Biochemist: A tryptophan on a helix stands out at this site on 6-carboxy-5,6,7,8-tetrahydropterin synthase from Gammaproteobacteria. We have a 94-residue minibinder to mutate.

Target: MYSIITKVTYEYAHRLMYHQGKCRHVHGHSGEVTVELTASVLNENGFVMDFNDIKTPLKQWINEHWDHAYLANRHDPLLPTLQANGMKIFIFDAEPSAEVMAAFLYWKINDFITRPEVRVKRVTVRETCTGSASYEPEHH

Starting binder: GDERRIRVKKTVNVDGVEVSITFDLDLRRVEDGWEIVDAKAEASSDSDDPYKVNVNALPRQDGDNYQLPFMVKATDPDGEERETLGFVNIRIDN

Folding the sequences together gives this model.
Amino acid sequence: MYSIITKVTYEYAHRLMYHQGKCRHVHGHSGEVTVELTASVLNENGFVMDFNDIKTPLKQWINEHWDHAYLANRHDPLLPTLQANGMKIFIFDAEPSAEVMAAFLYWKINDFITRPEVRVKRVTVRETCTGSASYEPEHH
Amino acid sequence: GDERRIRVKKTVNVDGVEVSITFDLDLRRVEDGWEIVDAKAEASSDSDDPYKVNVNALPRQDGDNYQLPFMVKATDPDGEERETLGFVNIRIDN
């Protein structure tokens, strides 16, 4: 099994509405997503997949939807005010935790996979130098 | 018996688009209740506008018998997509 890793960075803000501590307040991160792809068979160039074929569409999607955005639970009472002021927003039907972000990107990245031999192994979202969350589905 | 099928309905708003989702869940009895062994989902727009709606029930994580993650995508006639991740919380009576 061969694997490759690529990374994309972005800036965002969020809050975790039900958090009992500081994370219930709006705060921001310099975020980083790490994507691990695997294949058992290399292509003619000896690649799992060309890094640019995954990194470019992922970076474009993140730049459009998450970079410099407020990531929000759809029930967030701040949304009407932020929307009325034209803020860039991405909405989840869940708390916008690093775990939820990683899960979303894991499934979204499958839209960019062009080889049937390639699979997304794991997506990791890093919020700080020491804090990250990963998503890797058990089975399906 | 040891097997059951249930249907769960949920309405979500995907960036201004109202979407109705129906989940068909296959359940198996386990020691302390029921576990989900299969999930299928179908969705439609509730809007007067002609959106194409796709929903995918996602695999559950180990140890989570009561929450089903899903992805929903709504596409307008111009091809613009709206999408998000959500969860349906499941209560299963014995």
């Amino acid at each position: 099994m061969y694997s490759i890793i690529t990374k994309v960075t972005y800036e965002y803000a969020h809050r975790l509405m039900y958090h009992q501590g500081k994370c219930r307040h709006v705060h921001g991160h310099s975020g980083e997503v790490t994507v691990e792809l695997t294949a058992s068979v290399l292509n003619e160039n000896g690649f799992v997949m060309d890094f640019n074929d995954i990194k470019t569409p992922l970076k474009q999607w993140i730049n459009e939807h998450w970079d410099h955005a407020y990531l929000a639970n759809r029930h967030d009472p701040l949304l009407p005010t932020l929307q009325a002021n034209g803020m860039k927003i991405f909405i989840f039907d869940a708390e916008p935790s690093a775990e939820v972000m990683a899960a979303f990107l894991y499934w979204k990245i499958n839209d960019f996979i062009t080889r049937p031999e390639v699979r997304v192994k794991r997506v990791t979202v890093r919020e700080t130098c020491t804090g990250s969350a990963s998503y890797e589905p058990e089975h399906h | 018996g040891d097997e059951r099928r249930i249907r769960v309905k949920k309405t979500v708003n995907v960036d201004g688009v109202e979407v109705s989702i129906t989940f068909d869940l296959d359940l198996r009895r386990v020691e302390d209740g029921w576990e989900i062994v299969d999930a299928k989902a179908e969705a439609s727009s509730d809007s007067d506008d002609p959106y194409k709606v796709n929903v995918n029930a996602l695999p559950r994580q180990d140890g989570d018998n009561y929450q089903l993650p899903f992805m929903v995508k709504a596409t307008d006639p111009d091809g613009e997509e709206r999408e998000t991740l959500g969860f349906v919380n499941i209560r299963i009576d014995n």

Structural biologist: That is the target's Trp107. All structures here are computed, and each mutation's effect is inferred from predictions rather than measured.

Biochemist: What does Met71Gln/Gly86Arg do to the binder?

Structural biologist: The predicted effect is strongly negative. Met71 lies against the target's Phe104 and Trp107, while Gly86 grazes its Asp93. The mutant has no reliable placement; polar glutamine may suit those rings poorly.

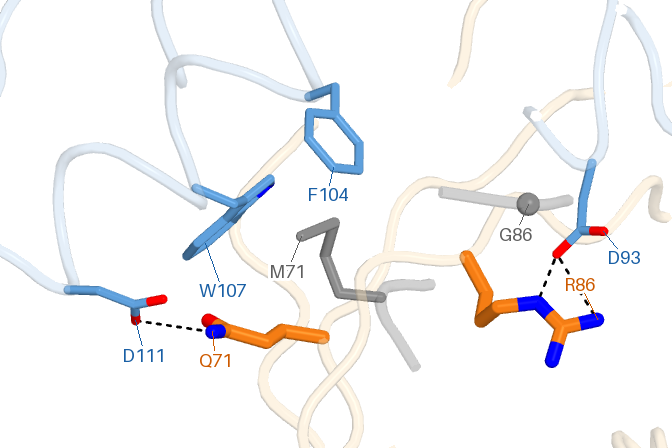
Met71Gln/Gly86Arg near target Asp93, Phe104 and Trp107, with old side chains gray, new ones orange and target residues blue. The close-ups each come from a single predicted structure, whose polar contacts are dashed; the discussion ignores those that don't recur across predictions.

Biochemist: And Gln61His/Asp62Leu?

Structural biologist: It is predicted to bind far worse. Gln61 rests on the target's Tyr135, and Asp62 sits near its Glu138. Removing that like-charge pairing sounds helpful, yet the docking becomes uncertain.

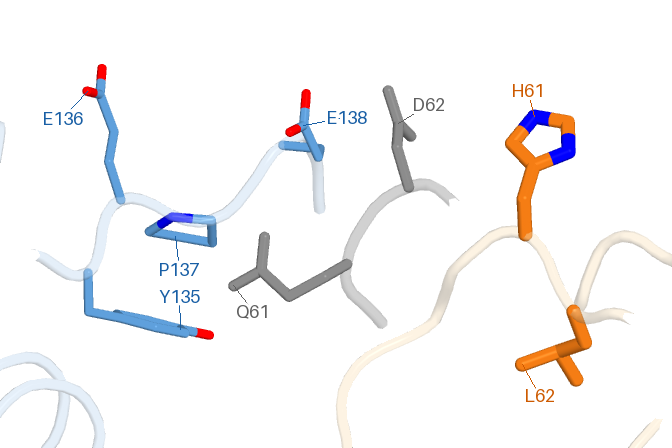
Gln61His/Asp62Leu, laid onto the earlier pose, near target Tyr135 and Glu138.

Biochemist: How about Lys73Arg/Glu83Tyr?

Structural biologist: That is expected to reduce affinity sharply. Lys73 pairs with the target's Asp111; Glu83 reaches its Trp61, Phe104 and Lys108. No dependable pose remains, perhaps because tyrosine cannot form the salt bridge to Lys108.

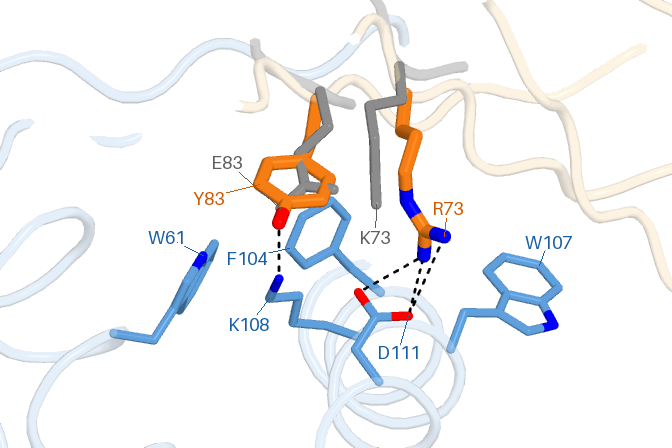
Lys73Arg/Glu83Tyr near target Trp61, Lys108 and Asp111.

Biochemist: Pro59Leu/Gly86Ala?

Structural biologist: The pair is predicted to be highly deleterious, leaving the binding mode unresolved. Pro59, in a loop, touches the target's Trp107 and His139. Both mutations alter backbone freedom, so either could be responsible.

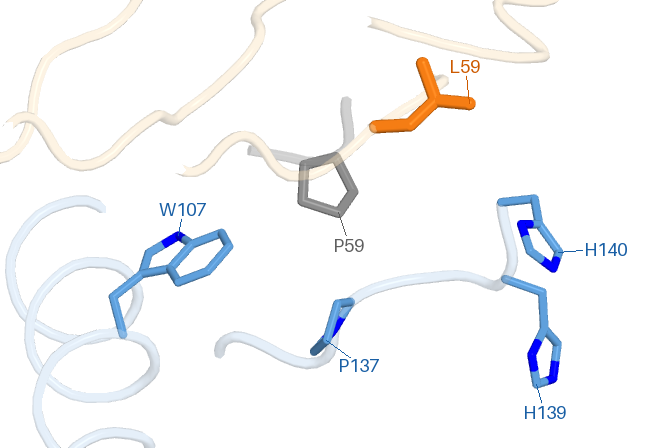
Pro59Leu near target Trp107 and His139.

Biochemist: What about Thr84Leu/Phe87Asn?

Structural biologist: Predicted binding is much worse, with no trustworthy pose. Thr84 hydrogen-bonds to the backbone of the target's Ile91, and Phe87 covers its Ala94 and Val100. The mutant gives up both a hydroxyl and a hydrophobic ring.

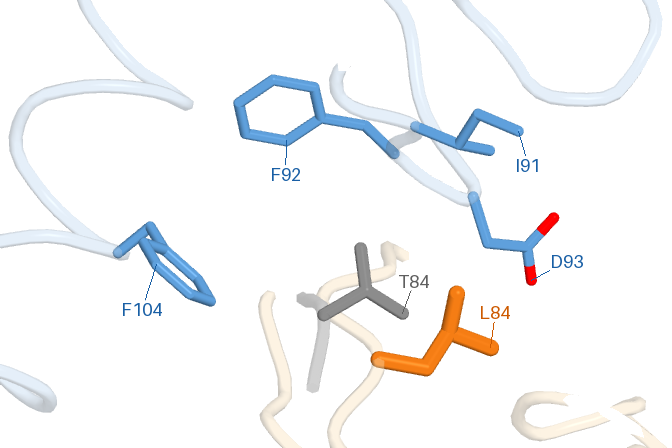
Thr84Leu near target Ile91 and Phe92.

Biochemist: Gln61Lys/Phe70Leu?

Structural biologist: The predicted effect is heavily negative, and placement is unclear. Gln61's contact with the target's Tyr135 may matter, but Phe70, which only skims its Asp93, could also support the binder's fold.

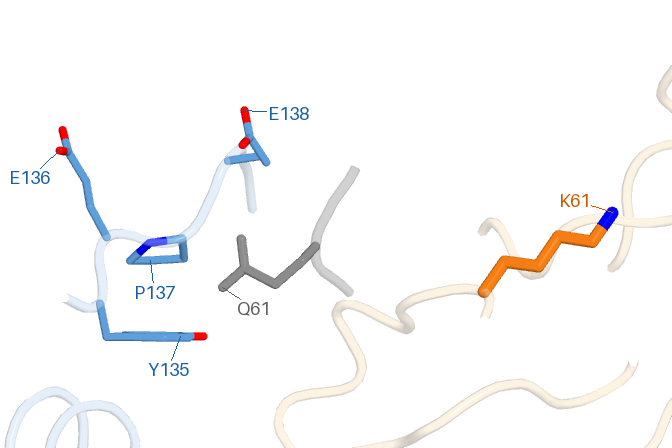
Gln61Lys, laid onto the earlier pose, near target Tyr135 and Glu138.

Biochemist: And Gln61Leu/Glu83Asp?

Structural biologist: It is predicted to bind worse, again without a settled pose. Leucine changes the contact with the target's Tyr135, while aspartate keeps the charge but may be too short to reach its Trp61 and Lys108.

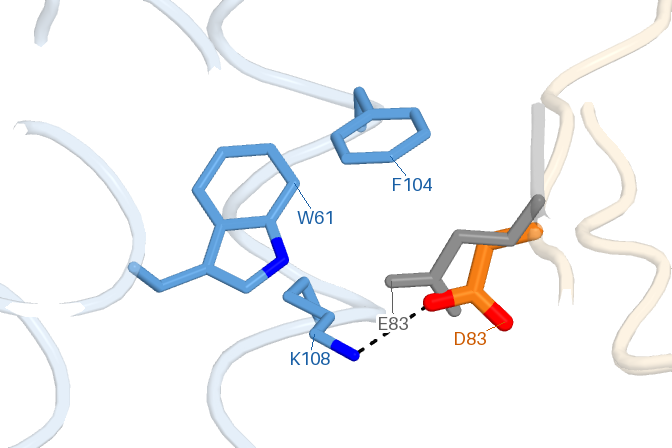
Glu83Asp near target Trp61, Phe104 and Lys108.

Biochemist: How does Asp62Glu/Glu83Asn fare?

Structural biologist: A large loss of affinity is expected, and the docking is unreliable. Position 62 stays acidic, as is the target's nearby Glu138, while asparagine lacks the charge that attracts its Lys108.

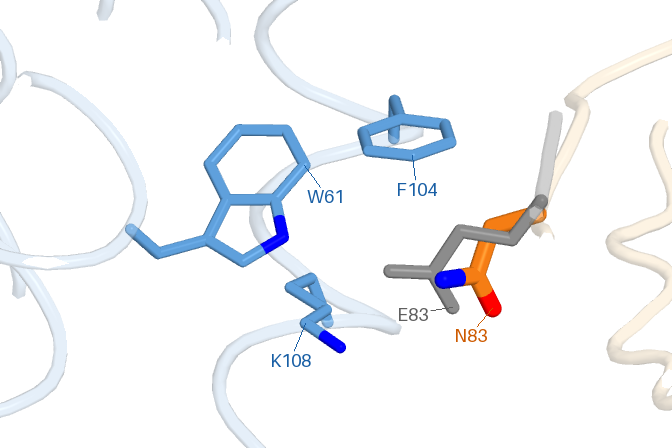
Glu83Asn near target Trp61, Phe104 and Lys108.

Biochemist: Lys73Tyr/Thr84Val?

Structural biologist: This is predicted to be severely deleterious, with no convincing pose. Tyrosine cannot make the salt bridge to the target's Asp111, and valine mimics threonine's shape without a hydroxyl to offer its Ile91. Either loss might matter.

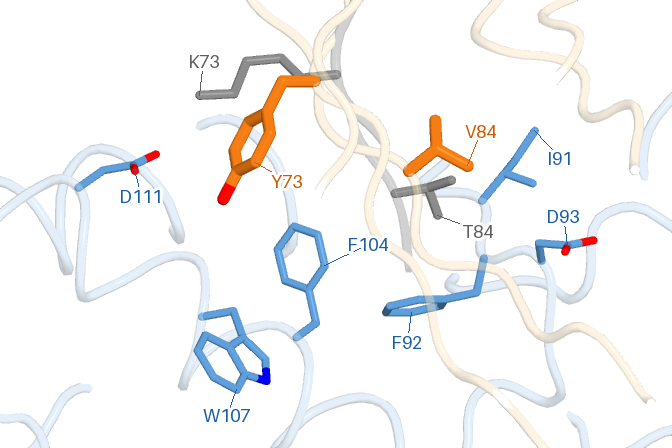
Lys73Tyr/Thr84Val, laid onto the earlier pose, near target Ile91 and Asp111.

Biochemist: And Val12Ile/Asp62Ile?

Structural biologist: The predicted effect is negative, and the pose uncertain. Val12 only brushes the target's Asp93, and Asp62 faces its like-charged Glu138, so the contacts offer little explanation.

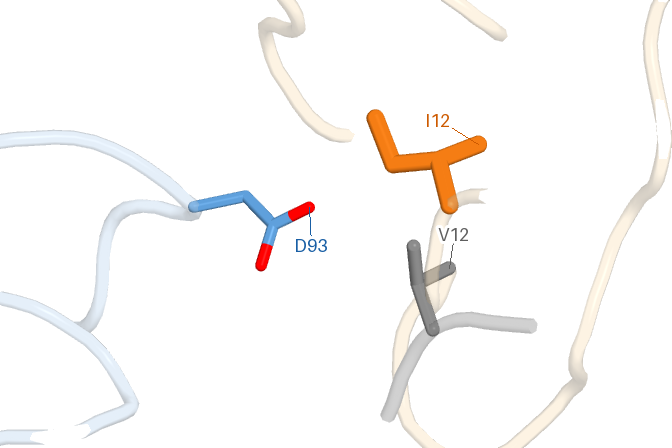
Val12Ile near target Asp93.

Biochemist: What about Leu58Ser/Met71Phe?

Structural biologist: It is predicted to bind better and becomes the best design so far. Phe71 keeps methionine's contacts with the target's Phe104 and Trp107 and adds its Lys108; a ring plausibly suits this aromatic patch. Ser58 and Pro59 largely withdraw from Trp107, and the binder's Asn56 moves in. The binder's Arg60 now hydrogen-bonds to the target's Tyr135, while Asp62 escapes its Glu138. Neither mutation can take sole credit.

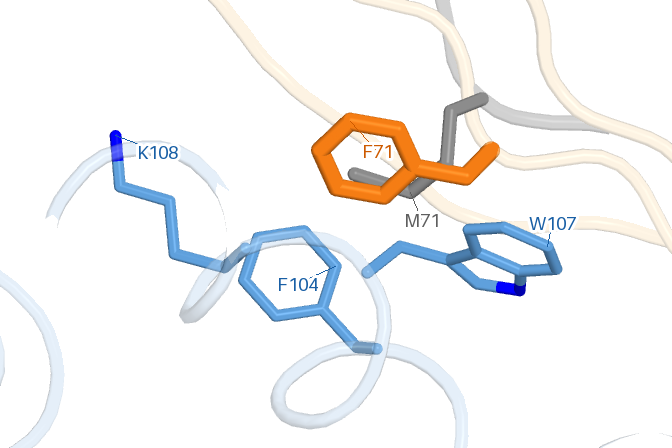
Met71Phe near target Phe104, Trp107 and Lys108.

Biochemist: On that background, Lys73Arg/Phe87Ile?

Structural biologist: This is expected to enhance affinity, so both mutations carry forward. Arg73 retains the salt bridge to the target's Asp111, though close to its Lys108. Ile87 keeps contact with the target's Ala94 and gains a backbone hydrogen bond to its Asp93, while the binder's Leu85 takes over its Val100 and reaches its Phe92. The branched isoleucine may favor strand pairing, although the binder's Phe70 and Thr84 lose contacts with Asp93. Arginine's success here casts suspicion on Glu83Tyr in the earlier pair.

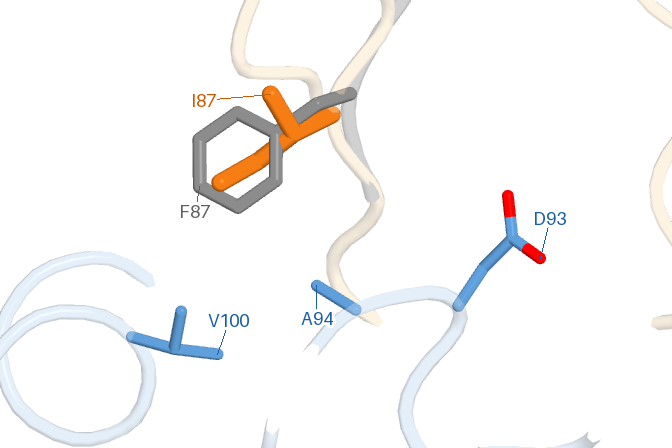
Phe87Ile near target Asp93, Ala94 and Val100.

Biochemist: Glu81Gln/Gly86Ala?

Structural biologist: Against the updated design, the predicted effect is negative. Gln81 loses the salt bridge to the target's Lys108, along with the repulsion from its Asp111. Ala86 presses on the target's Asp93, which glycine scarcely meets, so crowding is possible.

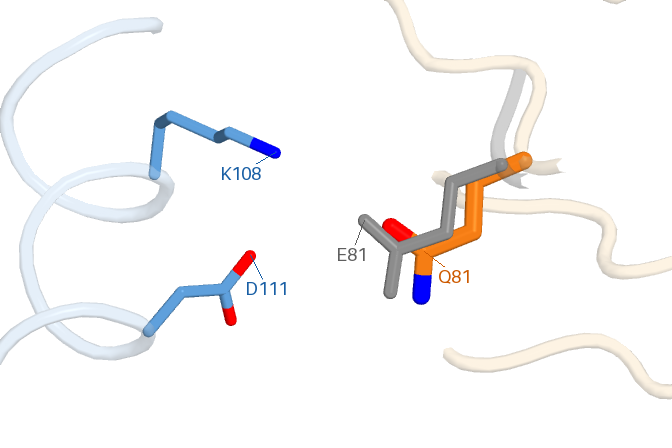
Glu81Gln near target Lys108 and Asp111.

Biochemist: And Leu85Ser/Ile87Thr?

Structural biologist: That mutant is predicted to bind far worse and cannot be placed reliably. Leu85 nestles among the target's Phe92, Val100, Ala103 and Phe104, and Ile87 covers its Ala94. Small polar replacements probably leave this hydrophobic surface poorly filled.

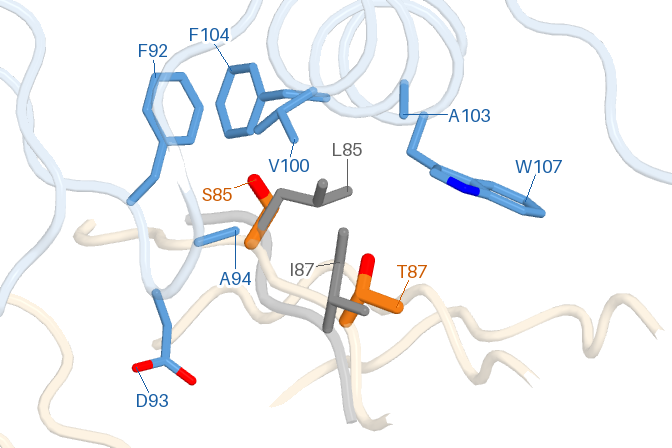
Leu85Ser/Ile87Thr, laid onto the earlier pose, near target Ala94, Val100 and Phe104.

Biochemist: Asn13Arg/Glu83Val?

Structural biologist: Affinity is expected to fall steeply, with no clear pose. Arginine adds positive charge where Asn13 grazes the target's Arg74, and valine forfeits the salt bridge to its Lys108.

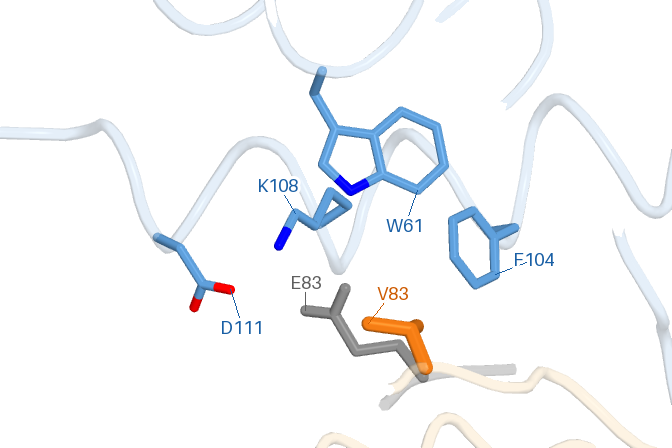
Glu83Val near target Phe104 and Lys108.

Biochemist: How about Arg73Tyr/Glu83Tyr?

Structural biologist: It is predicted to be strongly deleterious, and the docking is again doubtful. The tyrosines remove the charged partners of the target's Asp111 and Lys108 at these positions, and their bulk may fit poorly.

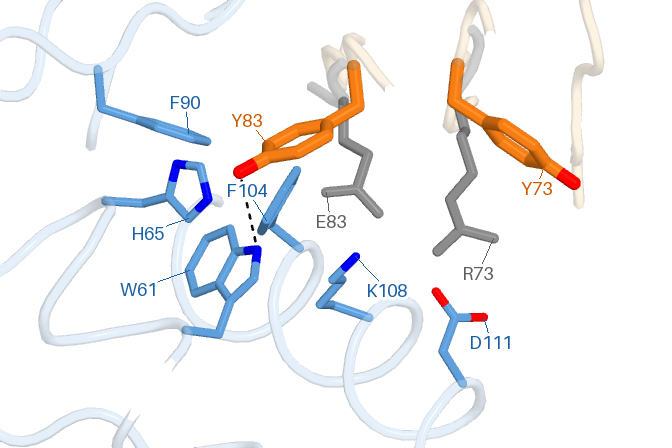
Arg73Tyr/Glu83Tyr near target Phe104, Lys108 and Asp111.

Biochemist: Ser20Thr/Arg60Pro?

Structural biologist: The pair is predicted to be neutral and is not kept. Position 20 makes no lasting target contact either way. Proline loses Arg60's hydrogen bond to the target's Tyr135 and salt bridge to its Glu138, so those attractive-looking contacts seem dispensable.

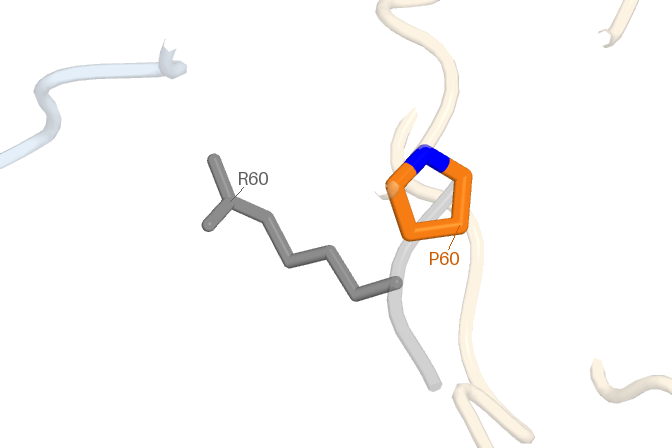
Arg60Pro, with the old binder laid onto the new pose and no target residue close enough to draw.

Biochemist: And Ala57Val/Glu81Ile?

Structural biologist: This is predicted to be beneficial, and both mutations stay. Neither new residue touches the target consistently, so contacts do not readily explain the gain. Ile81 sheds both the attraction to the target's Lys108 and the repulsion from its Asp111, suggesting that lost salt bridge alone does not explain Glu81Gln/Gly86Ala. Both branched side chains might stabilize their strands.

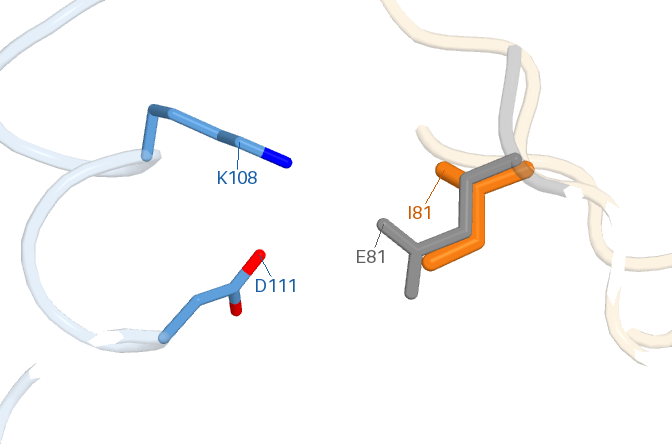
Glu81Ile near target Lys108 and Asp111.

Biochemist: Which design is best overall?

Structural biologist: The one carrying Ala57Val/Leu58Ser/Met71Phe/Lys73Arg/Glu81Ile/Phe87Ile. It is predicted to bind far better than the start, with a confidently modelled interface.

Final binder: GDERRIRVKKTVNVDGVEVSITFDLDLRRVEDGWEIVDAKAEASSDSDDPYKVNVNVSPRQDGDNYQLPFFVRATDPDGEIRETLGIVNIRIDN

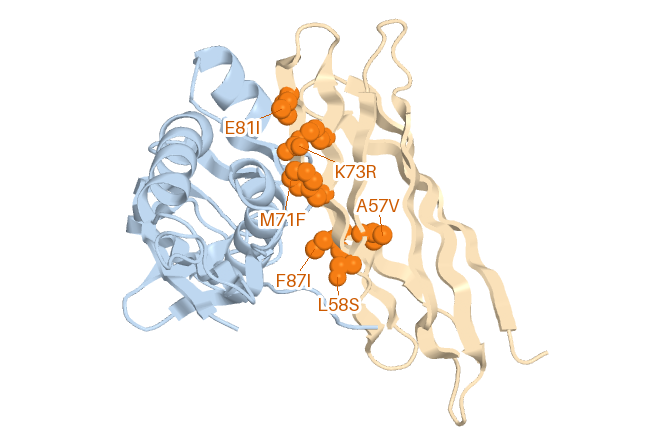
The final complex, with the target pale blue, the binder pale orange and mutated side chains as orange spheres.

Biochemist: So what does this target want?

Structural biologist: The predictions favor hydrophobic packing beside a paired strand, though mutations made in pairs leave individual roles tentative. The binder offers aromatic Phe71 to the target's Phe104 and Trp107, and aliphatic Leu85 and Ile87 to its Val100, Ala103 and Ala94. Backbone hydrogen bonds from binder positions 85 and 87 hold the target's Asp93, with Thr84 bonding to its Ile91.

They also favor complementary charges: a basic residue at 73 for the target's Asp111, and glutamate at 83 for its Lys108. Every mutant replacing Glu83 is predicted to bind worse, as is every one replacing Gln61, Asp62, Thr84 or Gly86. Avoid those changes, and polar side chains at 71, 85 and 87. The binder's salt bridges from 60 and 81 appear optional.